Q: The target is ribosome-binding factor A from a Marinimicrobia bacterium: MTISINSIKPYKRSTRLSNQIQKILCSIFIKDMLIDNAIISITKVNLSSDIKLANVHISIFTSNNTDPSEILDRIIKEKKEIKYKMGLLLNAKYVPELKFHLDTSMKSYDEINNLLKK

The starting design is a 79-residue minibinder: QEEEEEEEEEEELIEELEEYQRETLKKGRKFFKELEEKMESGEDPKEIRKQIRLLIIILARNLIQHYLILEEEIEEINQ

How does it sit?

A: All structures and effects described here are computed by a model of the interface, not measured. The binder lays two helices against the target. On the first, Phe31 rests on target residues Asn37, Ala38, Ile39 and Phe61, while Tyr20 meets target Ile30. On the second, Leu54, Leu55 and Ile58 gather around target Phe61, and Asn62 hydrogen-bonds to target Ser41. Binder Glu16 and Glu73 form salt bridges with target Lys31 and Lys23, respectively. This design is the initial template.

Q: What does Phe31→Val/Glu72→Val do?

A: It underperforms in silico, and the model cannot place it reliably. Binder Glu72 has no stable contact to lose, whereas Phe31 covers four target residues. Short, branched valine may fill that site poorly.

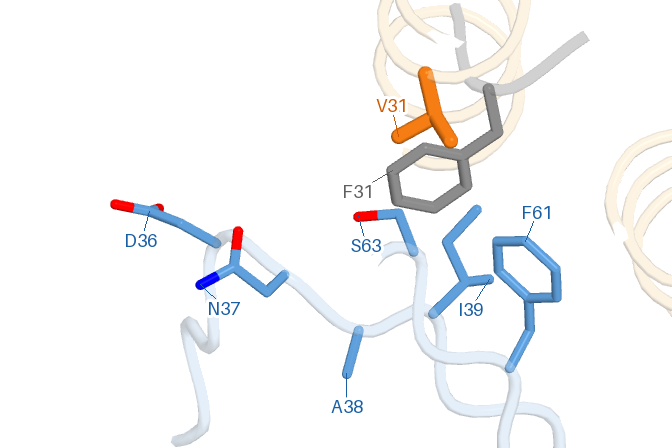
Phe31→Val near target Asn37, Ala38, Ile39 and Phe61, with the old side chain gray, the new one orange and target residues blue. In every panel, a dashed line is a polar contact in that particular model; a bond that most other predictions lack is treated as absent in the text.

Q: And Leu54→Gln/Ile58→Val/Asn78→Leu?

A: This mutant is predicted to weaken binding. The template's Leu54 and Ile58 both lean on target Phe61, so making one polar and the other shorter may erode that cluster. With no dependable pose, the cause stays uncertain.

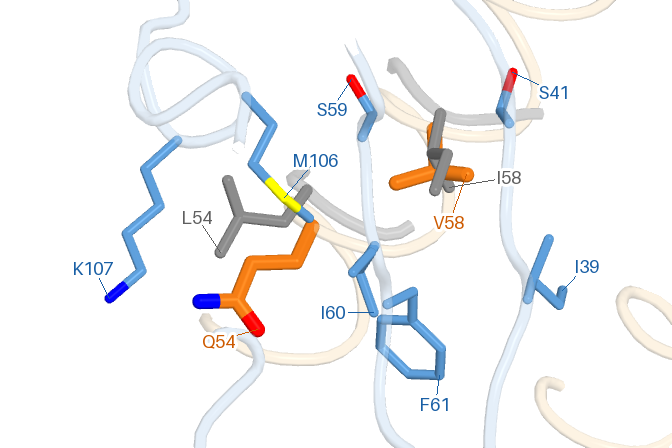
Ile58→Val and Leu54→Gln beside target Ile39, Ser59 and Phe61.

Q: How does Leu55→Met/Ile57→Val/Ile58→Val/Gln65→Ile fare?

A: The prediction is impaired binding, again without a trustworthy pose. Three mutations alter side chains that lie against target Phe61 or Ile112, and the fourth removes a polar group at the edge of the interface. Their effects cannot be separated.

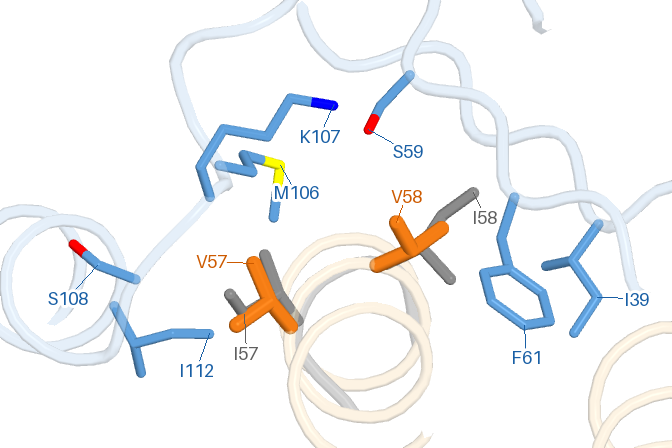
Ile58→Val and Ile57→Val near target Ile39, Phe61 and Ile112.

Q: What about Leu13→His/Leu54→Met/Glu73→Asp/Gln79→Ile?

A: It performs on a par with the template in silico and is not kept. Binder Met54 holds target Phe61 and also reaches Met106, but the shorter Asp73 loses the salt bridge to target Lys23. The pose moves, and gains and losses may cancel.

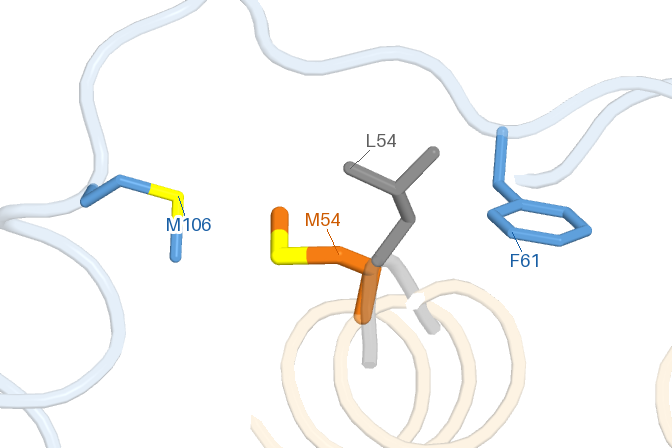
Leu54→Met beside target Phe61 and Met106.

Q: What happens with Leu54→His/Glu76→Asp?

A: It outperforms the template in silico and replaces it. Binder His54 keeps the contact with target Phe61, adds Met106 and hydrogen-bonds to target Ser59, its ring offering both a flat face and polar nitrogens. Since binder position 76 makes no lasting contact in either form, histidine is the likelier contributor.

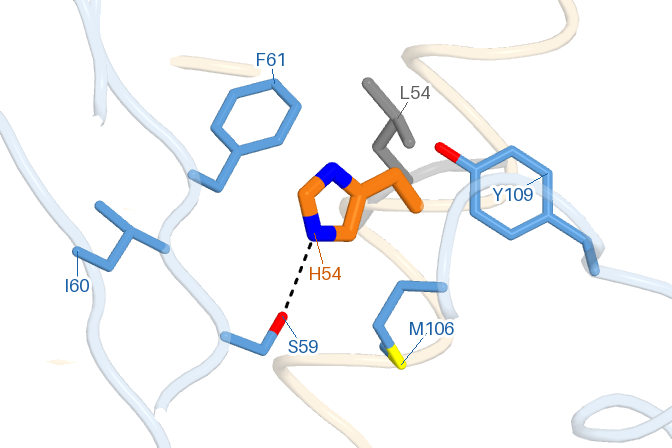
Leu54→His among target Ser59, Phe61 and Met106.

Q: What is the effect of His54→Ile/Glu72→Trp?

A: Binding is predicted to weaken. Binder Ile54 still touches target Phe61 and Met106 but cannot hydrogen-bond to Ser59. The template's Glu72 pairs with target Lys23, and tryptophan can only lie against it. Either polar loss could contribute.

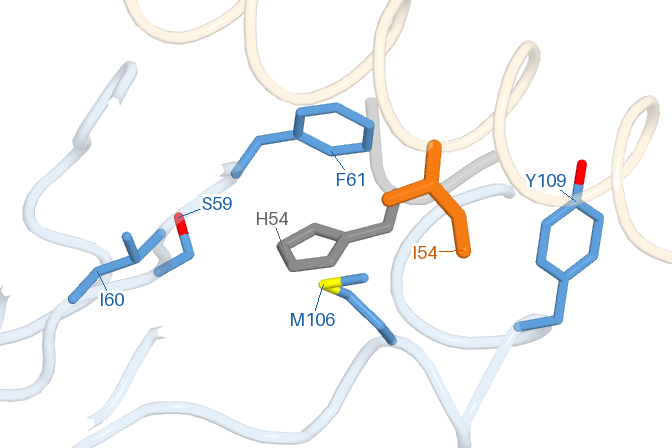
His54→Ile near target Ser59, Phe61 and Met106.

Q: And Glu23→Leu/Glu34→Gln/Glu37→Ala/Glu72→Ala?

A: This is predicted to improve binding and becomes the template. Binder Leu23 settles against Ile30 and Lys31 on the target helix, where glutamate had no steady partner, and binder Gln34 hydrogen-bonds to Ser63 in a target loop. Neither alanine makes a stable contact. The pose shifts, pairing binder Glu16 with target Lys23 and bonding binder Lys38 to the target Ser63 backbone. The His54 bond and the Glu72 salt bridge both disappear, so neither seems indispensable.

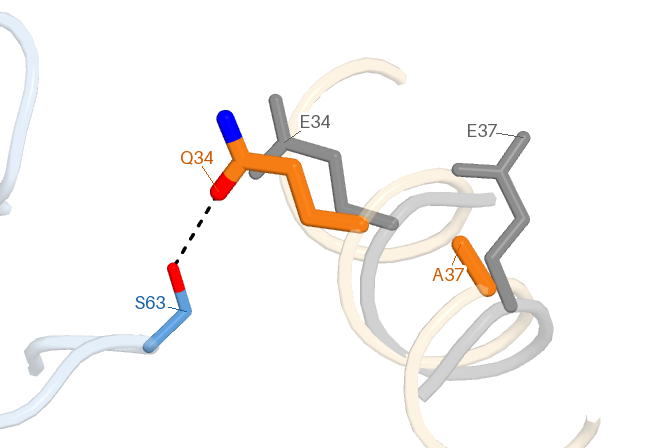
Glu34→Gln and Glu37→Ala near target Ser63, with the old binder laid onto the new pose.

Q: What does Lys38→Arg/Ile58→Val do?

A: Predicted binding is essentially unchanged, so the template stays. Binder Arg38 makes the same backbone bond to target Ser63 as lysine. Binder Val58 keeps target Ile39 and Phe61 while losing Ser41, which suggests that valine here need not explain the earlier setbacks.

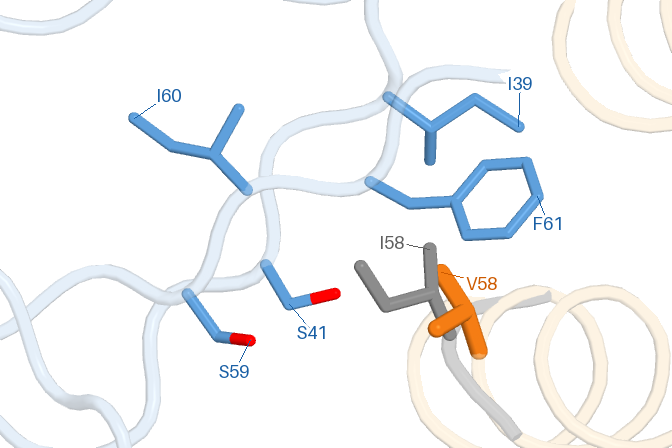
Ile58→Val beside target Ile39, Ser41 and Phe61.

Q: How about Glu16→Ile/Gln65→Asn/Ile77→Asp?

A: It underperforms by a wide margin in silico. Binder Ile16 touches target Ser27 but cannot form the salt bridge to Lys23. Binder Asn65 bonds to the backbone of target Thr43, where glutamine reached Gln22. The pose shifts, and binder Arg61 loses its salt bridge to target Glu111. Losing both charge pairs is a plausible cause.

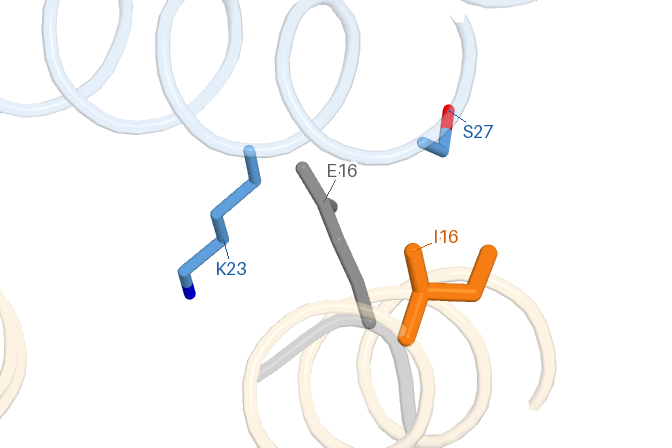
Glu16→Ile near target Lys23 and Ser27, with the old binder laid onto the new pose.

Q: What comes of Ile57→Ala/His66→Phe?

A: The pair is predicted to impair binding severely. Binder Ala57 touches target Tyr109 where isoleucine met Ser108. Binder Phe66 presses on target Lys23 and Cys26, in a region histidine only grazes. Lost bulk at one site or crowding at the other is possible, but the contacts do not explain so large a drop.

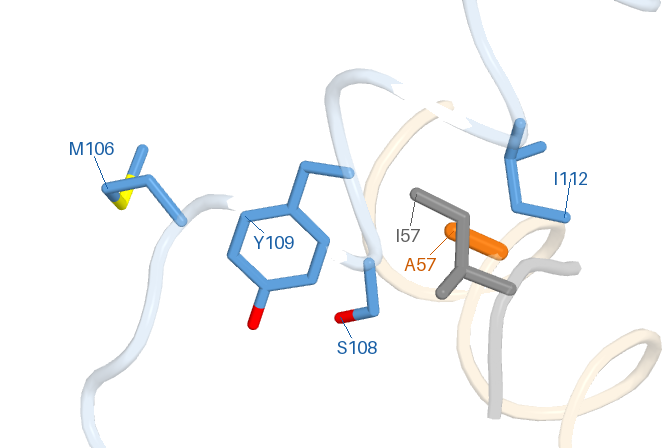
Ile57→Ala near target Ser108, Tyr109 and Ile112.

Q: And Lys38→Arg/Ile69→Leu?

A: It roughly matches the template in silico and is set aside. Binder Leu69 retains target Asn19, Gln22 and Lys23 and adds Pro10, while Arg38 preserves the bond to target Ser63. Both swaps keep the side chain's character, which may be why they are tolerated.

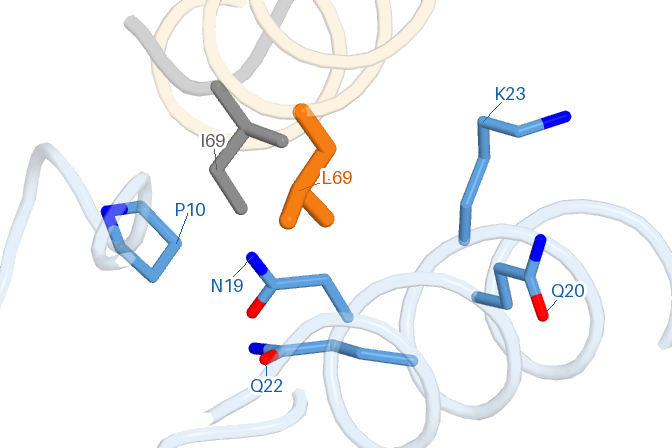
Ile69→Leu among target Pro10, Asn19, Gln22 and Lys23.

Q: What about Phe31→Leu/Lys38→Arg/Asn78→Arg?

A: The mutant is predicted to strengthen binding, and all three mutations enter the template. Binder Leu31 meets the same target residues as phenylalanine: Asn37, Ala38, Ile39, Phe61 and Ser63. Nearby, binder Gln34 and Gln51 gain packing against target Ser63 and Phe61, respectively. Arg38 has appeared in neutral mutants and Arg78 has no stable partner, so a closer fit around leucine is a reasonable guess, though no mutant isolates it.

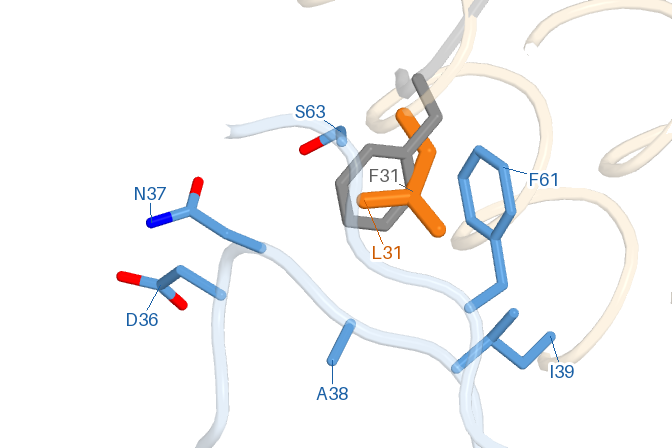
Phe31→Leu against target Asn37, Ala38, Ile39, Phe61 and Ser63.

Q: How does Tyr20→Thr/Leu35→Glu compare?

A: It underperforms in silico. The template's Tyr20 spans Cys26, Ser27 and Ile30 on the target helix, whereas the small threonine only brushes Ile30 and Lys31. Binder Glu35 puts a charge beside target Phe61 and loses Ser63, as do binder Leu31 and Arg38. Both mutations probably reduce useful nonpolar coverage.

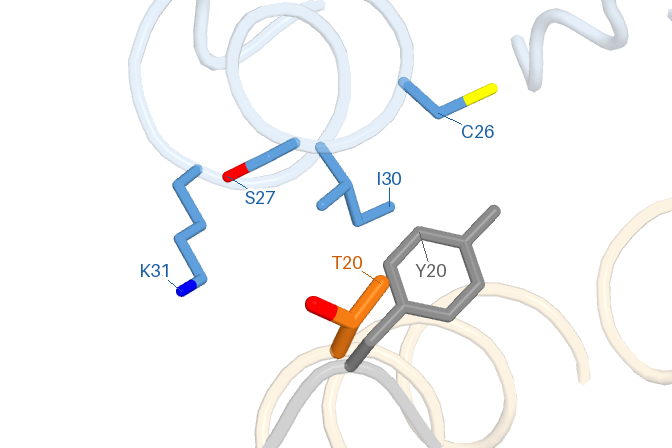
Tyr20→Thr near target Cys26, Ser27, Ile30 and Lys31.

Q: What does Leu55→Tyr/Asn62→Pro do?

A: A large loss of binding is predicted. Binder Asn62 hydrogen-bonds to Ser41 and the Ile40 backbone on a target strand. Proline makes neither bond and tends to distort helices, so it is the stronger suspect. Binder Tyr55 keeps target Phe61 and adds Ile39, though its bulk could also play a part.

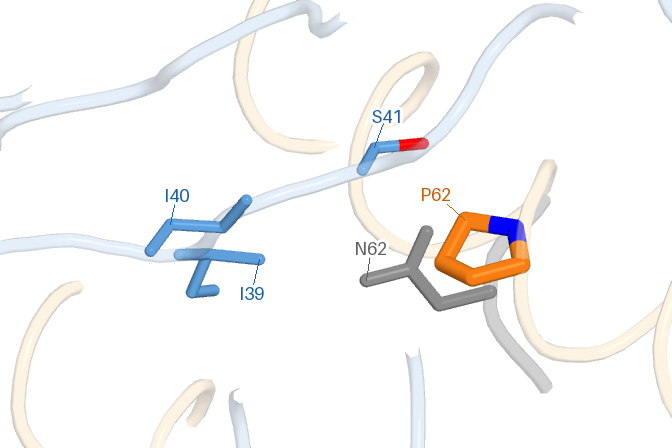
Asn62→Pro beside target Ile39, Ile40 and Ser41.

Q: And Leu35→Phe/Gln51→Met/Glu73→Lys/Ile77→Val?

A: These mutations are predicted to weaken binding. Binder Lys73 replaces a salt bridge to target Lys23 with a like charge. Binder Phe35 keeps leucine's partners, but Met51 moves from target Phe61 to Ser63, and binder Leu31 loses target Ala38, Phe61 and Ser63. Charge reversal and crowding are both credible causes.

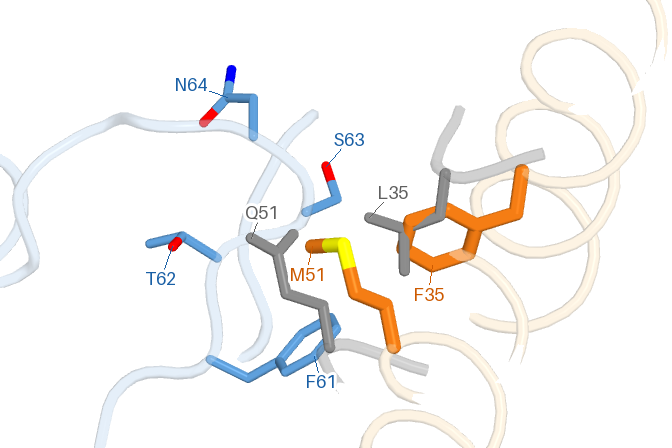
Gln51→Met and Leu35→Phe near target Phe61 and Ser63.

Q: What happens with Glu16→Gly/Ala72→Phe/Glu73→His?

A: In silico, it underperforms sharply. Both template glutamates pair with target Lys23, and neither replacement keeps its salt bridge. Glycine may also loosen the binder's first helix. Binder Phe72 finds target Thr15 and Arg16, apparently too little to compensate.

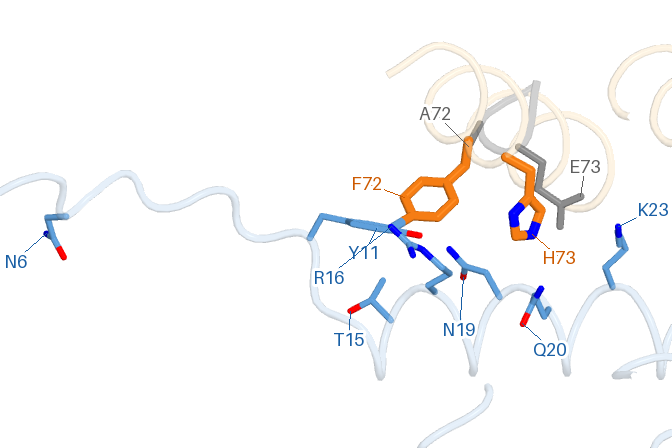
Glu73→His and Ala72→Phe near target Thr15, Arg16, Asn19 and Lys23.

Q: How does Leu13→Phe/Leu23→Glu/Leu31→Ile/Leu35→Ala fare?

A: It is predicted to impair binding greatly, and no reliable pose emerges. In the template, Leu23 covers target Ile30, while Leu31 and Leu35 cover target Phe61 and Ser63. Making these charged, differently branched and smaller, respectively, probably undermines much of the first helix's packing.

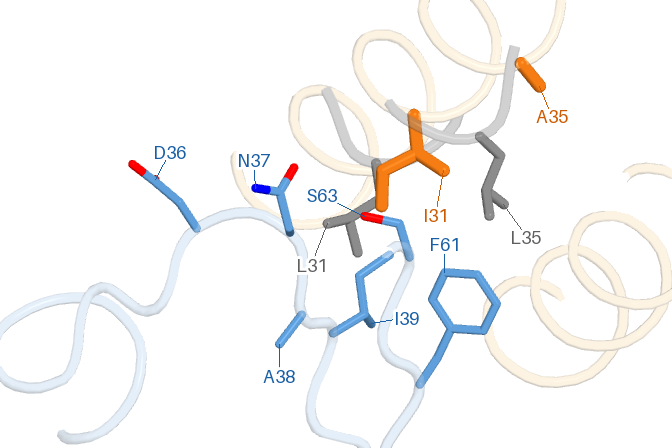
Leu31→Ile and Leu35→Ala near target Ala38, Ile39, Phe61 and Ser63.

Q: What about Glu19→Lys/Arg38→Glu/His54→Asn/Ala60→Leu?

A: Predicted binding is much weaker. Binder Glu38 cannot donate the hydrogen bond that arginine gives the target Ser63 backbone, and binder Gln34 loses its packing there. Asn54 still touches target Phe61 and reaches Met106, while binder Lys19 and Leu60 contribute little contact. The lost backbone bond may matter, but four simultaneous mutations leave that open.

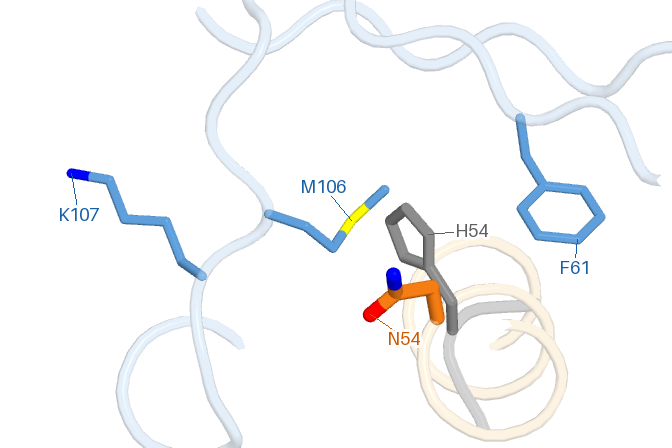
His54→Asn beside target Phe61 and Met106.

Q: Which design comes out best overall?

A: The standing template, which far outperforms the start in silico and has a confidently modelled interface. It carries Glu23→Leu/Phe31→Leu/Glu34→Gln/Glu37→Ala/Lys38→Arg/Leu54→His/Glu72→Ala/Glu76→Asp/Asn78→Arg.

Its sequence is: QEEEEEEEEEEELIEELEEYQRLTLKKGRKLFKQLEARMESGEDPKEIRKQIRHLIIILARNLIQHYLILEAEIEDIRQ

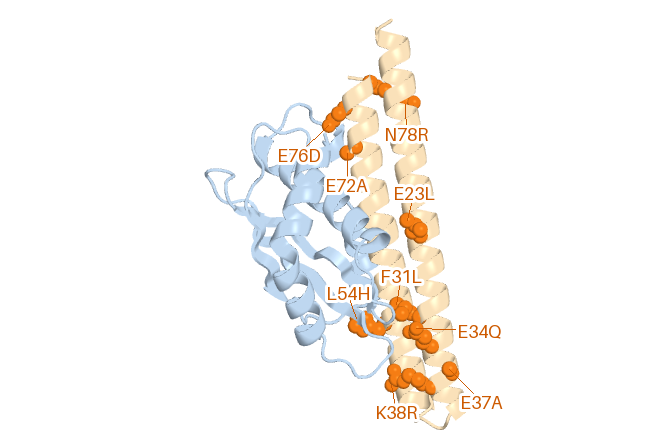
The whole final complex, with the target pale blue, the binder pale orange and side chains that differ from the start as orange spheres.

Q: What does this target want from a binder?

A: The predictions favor nonpolar coverage of two patches. Around target Ile39 and Phe61, that means binder leucines at 31, 35 and 55, with histidine at 54. Around target Ile30, it means a large ring at binder position 20 and leucine at 23. Binder Ile57 adds a contact with target Ile112.

They also favor polar partners around these patches: binder Glu16 and Glu73 for target Lys23, Asn62 for the target strand at Ile40 and Ser41, and Gln34 with lysine or arginine at 38 for target Ser63. Binder Arg61 pairs with target Glu111. Conservative swaps at binder positions 58 and 69 appear tolerated.

Because the mutations come in groups, the cautions are inferences. The predictions argue against stripping the acids that face target Lys23, shrinking the binder's packing residues at 20, 35 or 57, putting valine or isoleucine at 31, reversing the charge at 38, and placing proline at 62.